Mutating an antibody Fv against ThiS

The target is the bacterial sulfur carrier protein ThiS: MNILLNGQPTTLPETATVLTAVEHLHGSSLAQEDTRRGIAIARNQTVIPRSTWQDTPLAEGDTLEVITAVQGG

The starting Fv, numbered sequentially along each chain: VH: QVQLKESGPGLVAPSQSLSITCTVSGFSLTDYTVNWIRQPPGKGLEWLGMIFSGGSTRYNSALKSRLSITKDNSKSQVFLKMNSLQTDDTARYYCARGNSESSNLGIFGYWGQGTLVTVSA VL: DIQMTQTTSSLSASLGDRVTISCRASHDVHNNLNWYQQKPDGTLKLLIYYTDNLQSGVPSRFSGSGSGTDYSLTISNLEQEDVATYFCQQEFYLPLTFGGGTKLEIK

All structures and effects on binding here are a model's predictions, not measurements.

The VH Ser56→Ala mutant is built from the starting Fv, our initial parent sequence, and is predicted to bind neither more nor less strongly. Serine and alanine both rest against ThiS Pro57 from CDR-H2, so the hydroxyl seems dispensable. The parent sequence stays, as it does whenever a mutant fails to beat it.

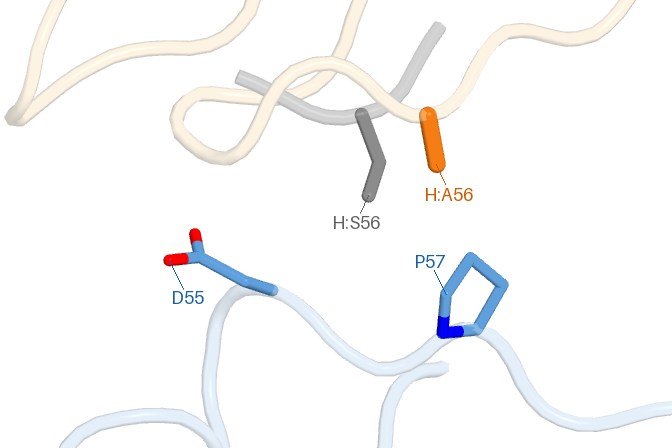
VH Ser56→Ala near ThiS Asp55 and Pro57, with the old side chain gray, the new one orange and the target blue. Each close-up shows one of several predicted models, with close polar atoms joined by dashes; the discussion ignores those that don't recur across predictions.

Checked in silico, VH Ser56→Val + VH Ser103→Ile looks like a wash. Valine keeps the contact with ThiS Pro57. In CDR-H3, isoleucine trades serine's hydrogen bond to ThiS Glu23 for packing against the helical residues Leu19, Thr20 and Glu23. The added burial may simply offset the lost bond.

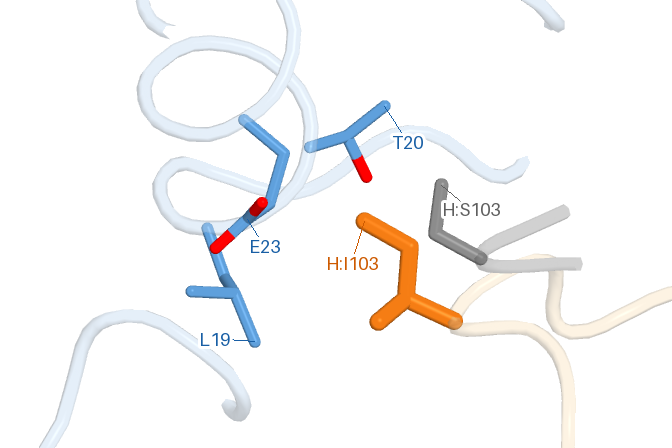
VH Ser103→Ile with ThiS Leu19, Thr20 and Glu23.

Once VH Gly54→Asp + VH Gly55→Val is made, the predicted interaction is undermined, and the model cannot place the Fv reliably. VH Gly54 originally grazes ThiS Asp55, while VH Gly55 has no consistent contact. Repulsion between aspartates is plausible, as is strain from putting a branched valine in the loop, but this pair cannot separate them.

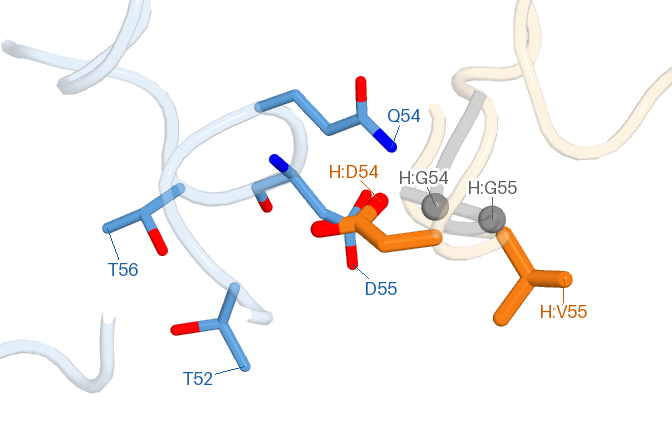
VH Gly54→Asp + VH Gly55→Val overlaid on the parent pose, with ThiS Thr52, Gln54, Asp55 and Thr56.

VL Asn32→Val + VL Leu94→His is probably looser than the parent sequence. Asn32 in CDR-L1 only brushes ThiS Pro13, whereas Leu94 in CDR-L3 lies against ThiS Glu14 and hydrogen-bonds to it through its own backbone. The mutant has no dependable pose. Disturbing Leu94 is a reasonable suspect, though either mutation could be responsible.

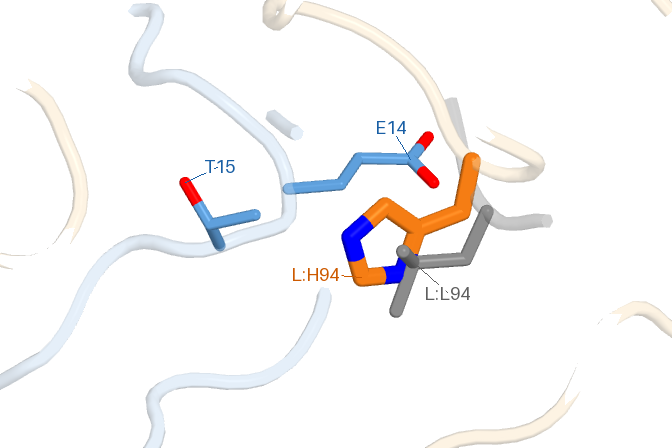
VL Leu94→His with ThiS Glu14 and Thr15.

The VL Tyr93→His mutant comes out as a weaker binder in the prediction. Tyrosine lies against ThiS Glu14, and with histidine the docking becomes uncertain. A smaller, more polar ring may cover the glutamate's carbon chain less well.

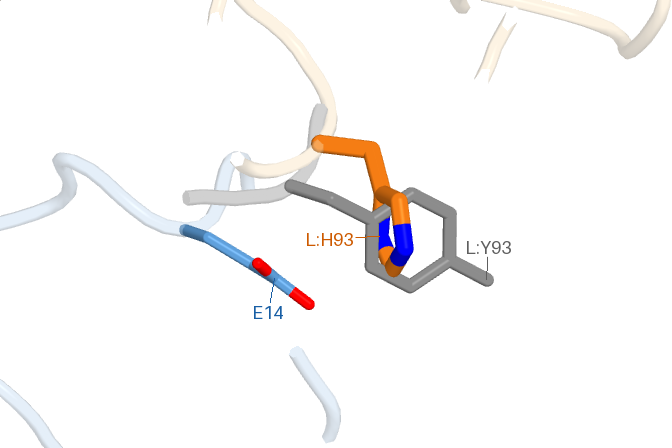
VL Tyr93→His with ThiS Glu14.

In silico, VH Met50→Tyr + VL Glu91→Phe looks about even with the parent sequence. Methionine sits against ThiS Thr15, which tyrosine only skims. VL position 91 stays at the fringe of ThiS Pro13 and Thr15 with either residue, so neither new ring finds much to grip.

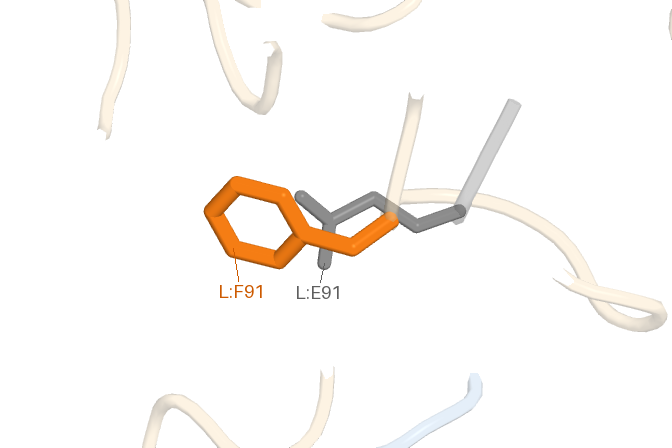
VL Glu91→Phe, with no ThiS residue close enough to draw.

With VH Phe52→Met + VH Gly106→Asp, the modelled interaction is weakened and no reliable pose emerges. The pair removes a ring that rests on ThiS Thr17 and puts a charge where glycine just reaches ThiS Thr15. Either losing the flat surface or burying a carboxylate could be costly.

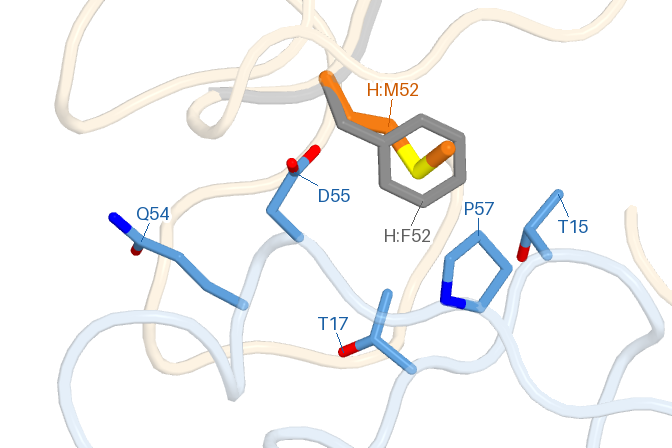
VH Phe52→Met overlaid on the parent pose, with ThiS Thr15, Thr17, Gln54, Asp55 and Pro57.

VL Asn32→Tyr is predicted to be tighter than the parent sequence. Asparagine hardly reaches ThiS Pro13, but tyrosine settles against it. Aromatic faces pair well with proline rings, which likely explains the gain. This mutant becomes the parent sequence.

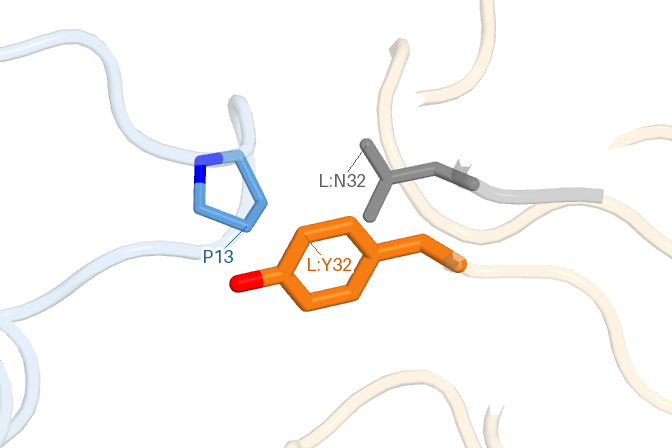
VL Asn32→Tyr with ThiS Pro13.

The VH Thr30→Leu + VL Leu94→Asn mutant, built on that new parent, is expected to bind more weakly. VH position 30 loses its faint touch on ThiS Gln54. VL Asn94 still meets ThiS Glu14 but lacks leucine's backbone hydrogen bond to it and its contact with Thr15. VL Tyr93 also lets go of Glu14, although VL Leu96 picks up Thr15. A loosened hold by CDR-L3 is the likelier cause.

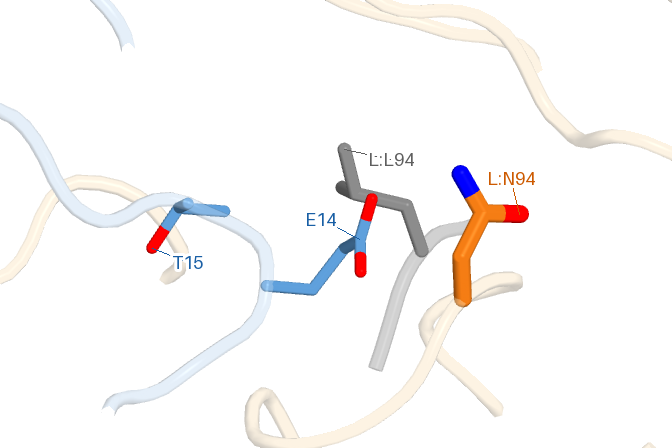
VL Leu94→Asn with ThiS Glu14 and Thr15.

Checked computationally, VH Asp31→Ser makes no real difference. This CDR-H1 aspartate only grazes ThiS Gln54 and serine makes no lasting contact, so there seems to be little to lose.

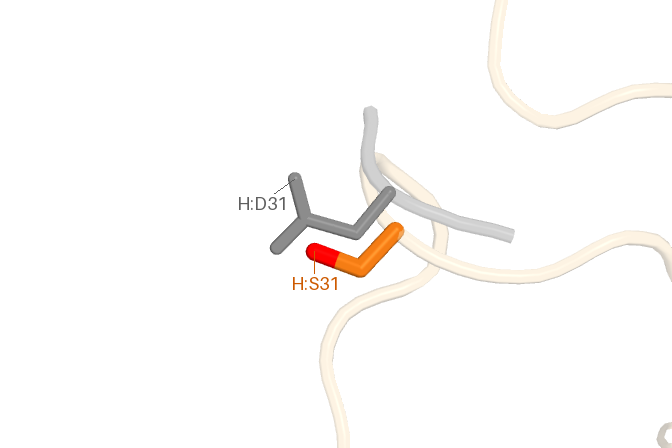
VH Asp31→Ser, with no ThiS residue within drawing range.

Once VH Phe52→Tyr is made, the predicted interaction is strengthened. The ring keeps its contacts with ThiS Thr17 and Pro57, and the added hydroxyl hydrogen-bonds to the backbone of Thr15. The backbones of VH Gly55 and Ser56 also gain bonds to ThiS Asp55, and VH Ser102 meets Leu19, though VL Leu94 slips off Thr15. The hydroxyl appears to anchor CDR-H2 without sacrificing the ring's packing. Tyr52 joins the parent sequence.

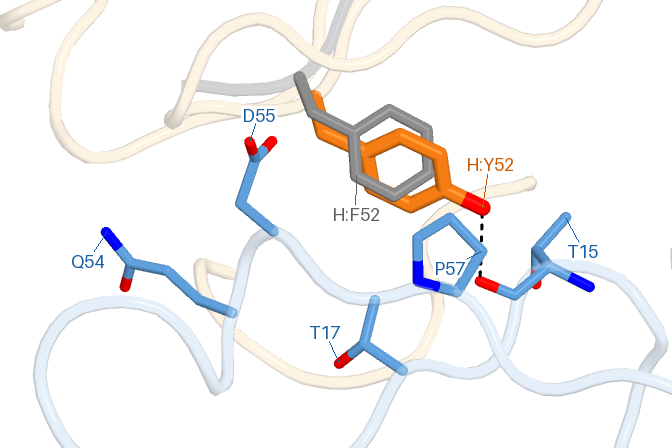
VH Phe52→Tyr with ThiS Thr15, Thr17, Gln54, Asp55 and Pro57.

VL Phe92→Trp is probably indistinguishable from the parent sequence. Both rings cover ThiS Thr11, Leu12 and Pro13, and the backbone-to-backbone hydrogen bond with Glu14 persists. VH Ser56 picks up ThiS Pro57, but the larger ring itself gains no new partner.

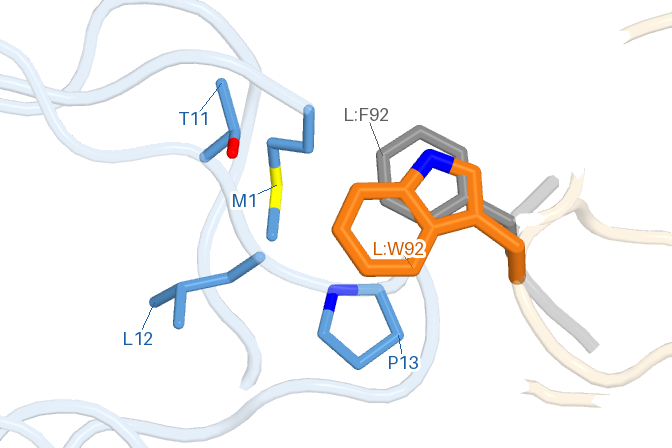
VL Phe92→Trp with ThiS Met1, Thr11, Leu12 and Pro13.

The VH Leu105→Glu + VL Tyr32→Asn mutant is the weaker binder in the model. Leucine's packing against ThiS Thr15 gives way to glancing contacts with Thr15 and Gln54, and asparagine again falls short of Pro13. VH Ser53 loses its bond to ThiS Gln54 and VH Ser102 leaves Leu19 and Thr20, while VL Leu94 regains Thr15. Undoing the favorable tyrosine could explain the drop alone, so the glutamate's share is unknown.

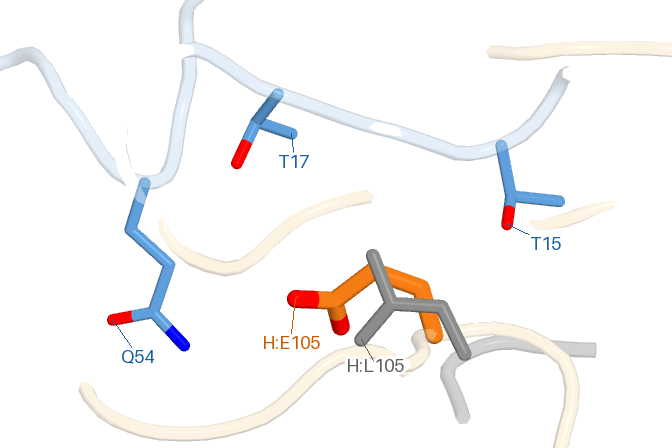
VH Leu105→Glu with ThiS Thr15, Thr17 and Gln54.

In silico, VH Ser56→Ile looks like an even trade. Serine now hydrogen-bonds with ThiS Asp55 through backbone and side chain, whereas isoleucine simply leans on it. VH Ser102 loses ThiS Leu19 and Thr20, and VL Leu94 gains Thr15. The contacts don't explain why those losses cost so little.

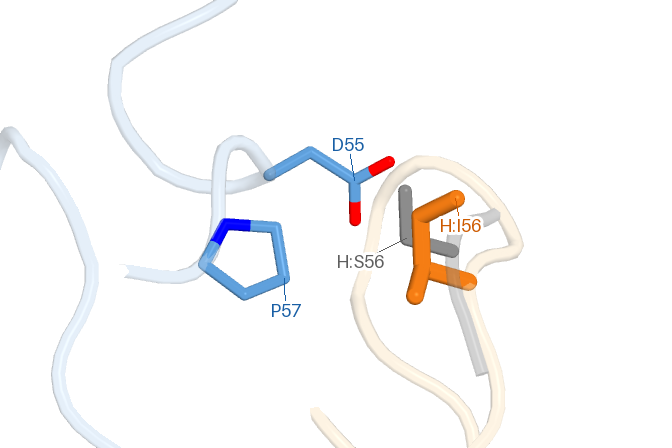
VH Ser56→Ile with ThiS Asp55 and Pro57.

With VH Gly106→Ala, the computed interaction is preserved. Glycine's marginal contact with ThiS Thr15 disappears, and VL Leu94 takes over from VH Leu105 against that threonine. The methyl group seems to be absorbed by a small rearrangement.

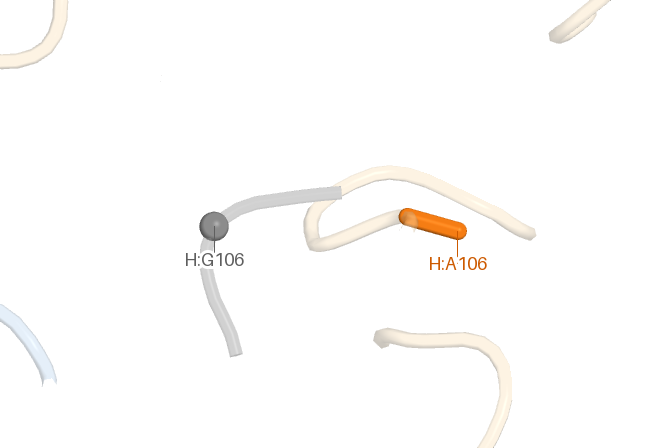
VH Gly106→Ala, with the parent overlaid on the mutant pose and no ThiS residue close enough to draw.

VH Ser102→Pro + VL Tyr93→Phe probably binds much like the parent sequence. Proline gives up serine's contact with ThiS Leu19 and its hydrogen bonds to Thr20 and Glu23, suggesting that this helix contributes little. Phenylalanine still lies against ThiS Glu14. Given the histidine result, a hydrophobic ring seems more important at VL 93 than the hydroxyl.

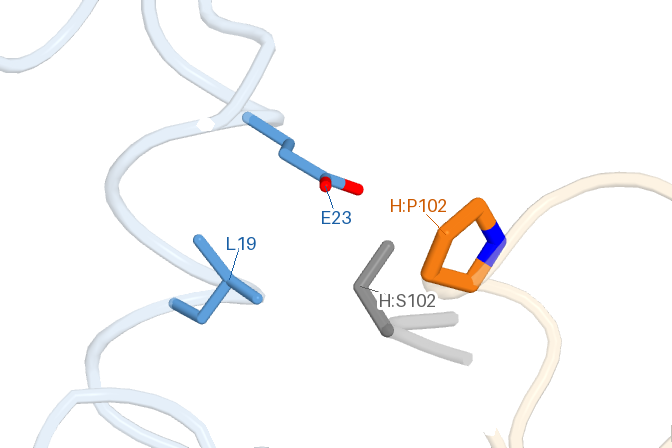
VH Ser102→Pro with ThiS Leu19 and Glu23.

The VL Tyr32→Glu mutant is predicted to be the weaker binder. Glutamate still reaches ThiS Pro13, so contact alone is apparently not enough. It has no aromatic face to offer the proline, and its charge may be unwelcome near ThiS Glu14.

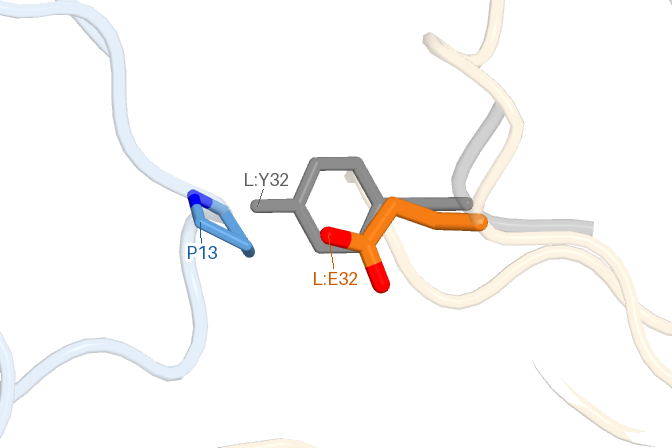
VL Tyr32→Glu with ThiS Pro13.

Checked in silico, VH Ser53→Thr + VH Gly55→Lys looks like an upgrade. Threonine packs against ThiS Gln54 where serine made a hydrogen bond, and lysine keeps glycine's backbone bond to Asp55. VH Tyr52 and Ser56 gain packing against Asp55, and Ser56 against Pro57 too. The loop may seat more snugly, and a positive charge may suit this acidic spot, though no salt bridge appears. Neither mutation can be credited alone, and both are kept.

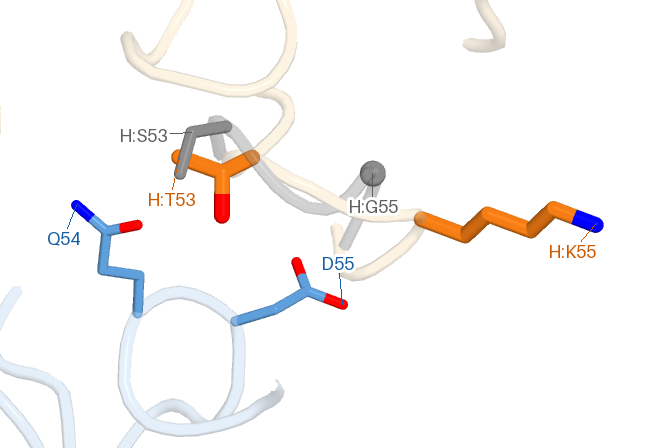
VH Ser53→Thr + VH Gly55→Lys with ThiS Gln54 and Asp55.

The best design overall carries VH Phe52→Tyr + VH Ser53→Thr + VH Gly55→Lys + VL Asn32→Tyr. It is predicted to bind far better than the starting Fv, with moderate confidence in the modelled interface.

Its sequence: VH: QVQLKESGPGLVAPSQSLSITCTVSGFSLTDYTVNWIRQPPGKGLEWLGMIYTGKSTRYNSALKSRLSITKDNSKSQVFLKMNSLQTDDTARYYCARGNSESSNLGIFGYWGQGTLVTVSA VL: DIQMTQTTSSLSASLGDRVTISCRASHDVHNYLNWYQQKPDGTLKLLIYYTDNLQSGVPSRFSGSGSGTDYSLTISNLEQEDVATYFCQQEFYLPLTFGGGTKLEIK

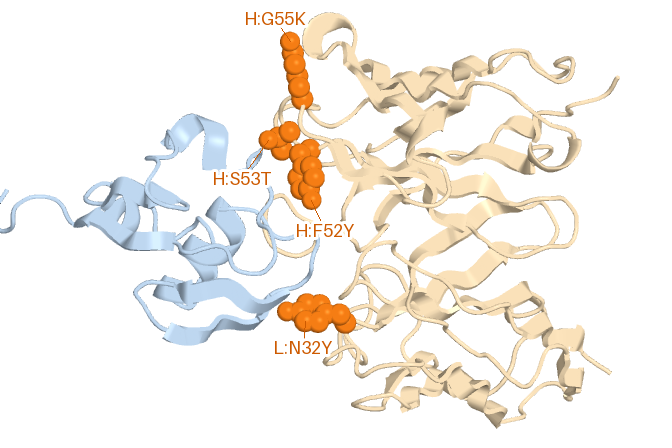
The whole final complex, with ThiS pale blue, the Fv pale orange and the mutated side chains as orange spheres.

The predictions favor a binder that holds two stretches of ThiS, Thr11 to Thr17 and Gln54 to Pro57. Along the first, they favor tyrosine at VL 32 against Pro13, phenylalanine or tryptophan at VL 92, tyrosine or phenylalanine at VL 93, and leucine at VL 94, with the CDR-L3 backbone bonding to Glu14. Tyrosine at VH 52 bridges both stretches, combining ring packing with a hydrogen bond to the Thr15 backbone. Along the second, they favor VH Thr53 with Lys55, while keeping Gly54, whose backbone bonds to ThiS Asp55.

VH 56 accepts serine or aliphatic residues, and changes at VH 31 or facing the ThiS helix bring no predicted gain. The clearest things to avoid are asparagine or glutamate at VL 32 and histidine at VL 93. Polar replacements for VL Leu94, losing the VH 52 ring, and new acids at VH 54, 105 or 106 also look unfavorable, though each is seen only alongside another mutation.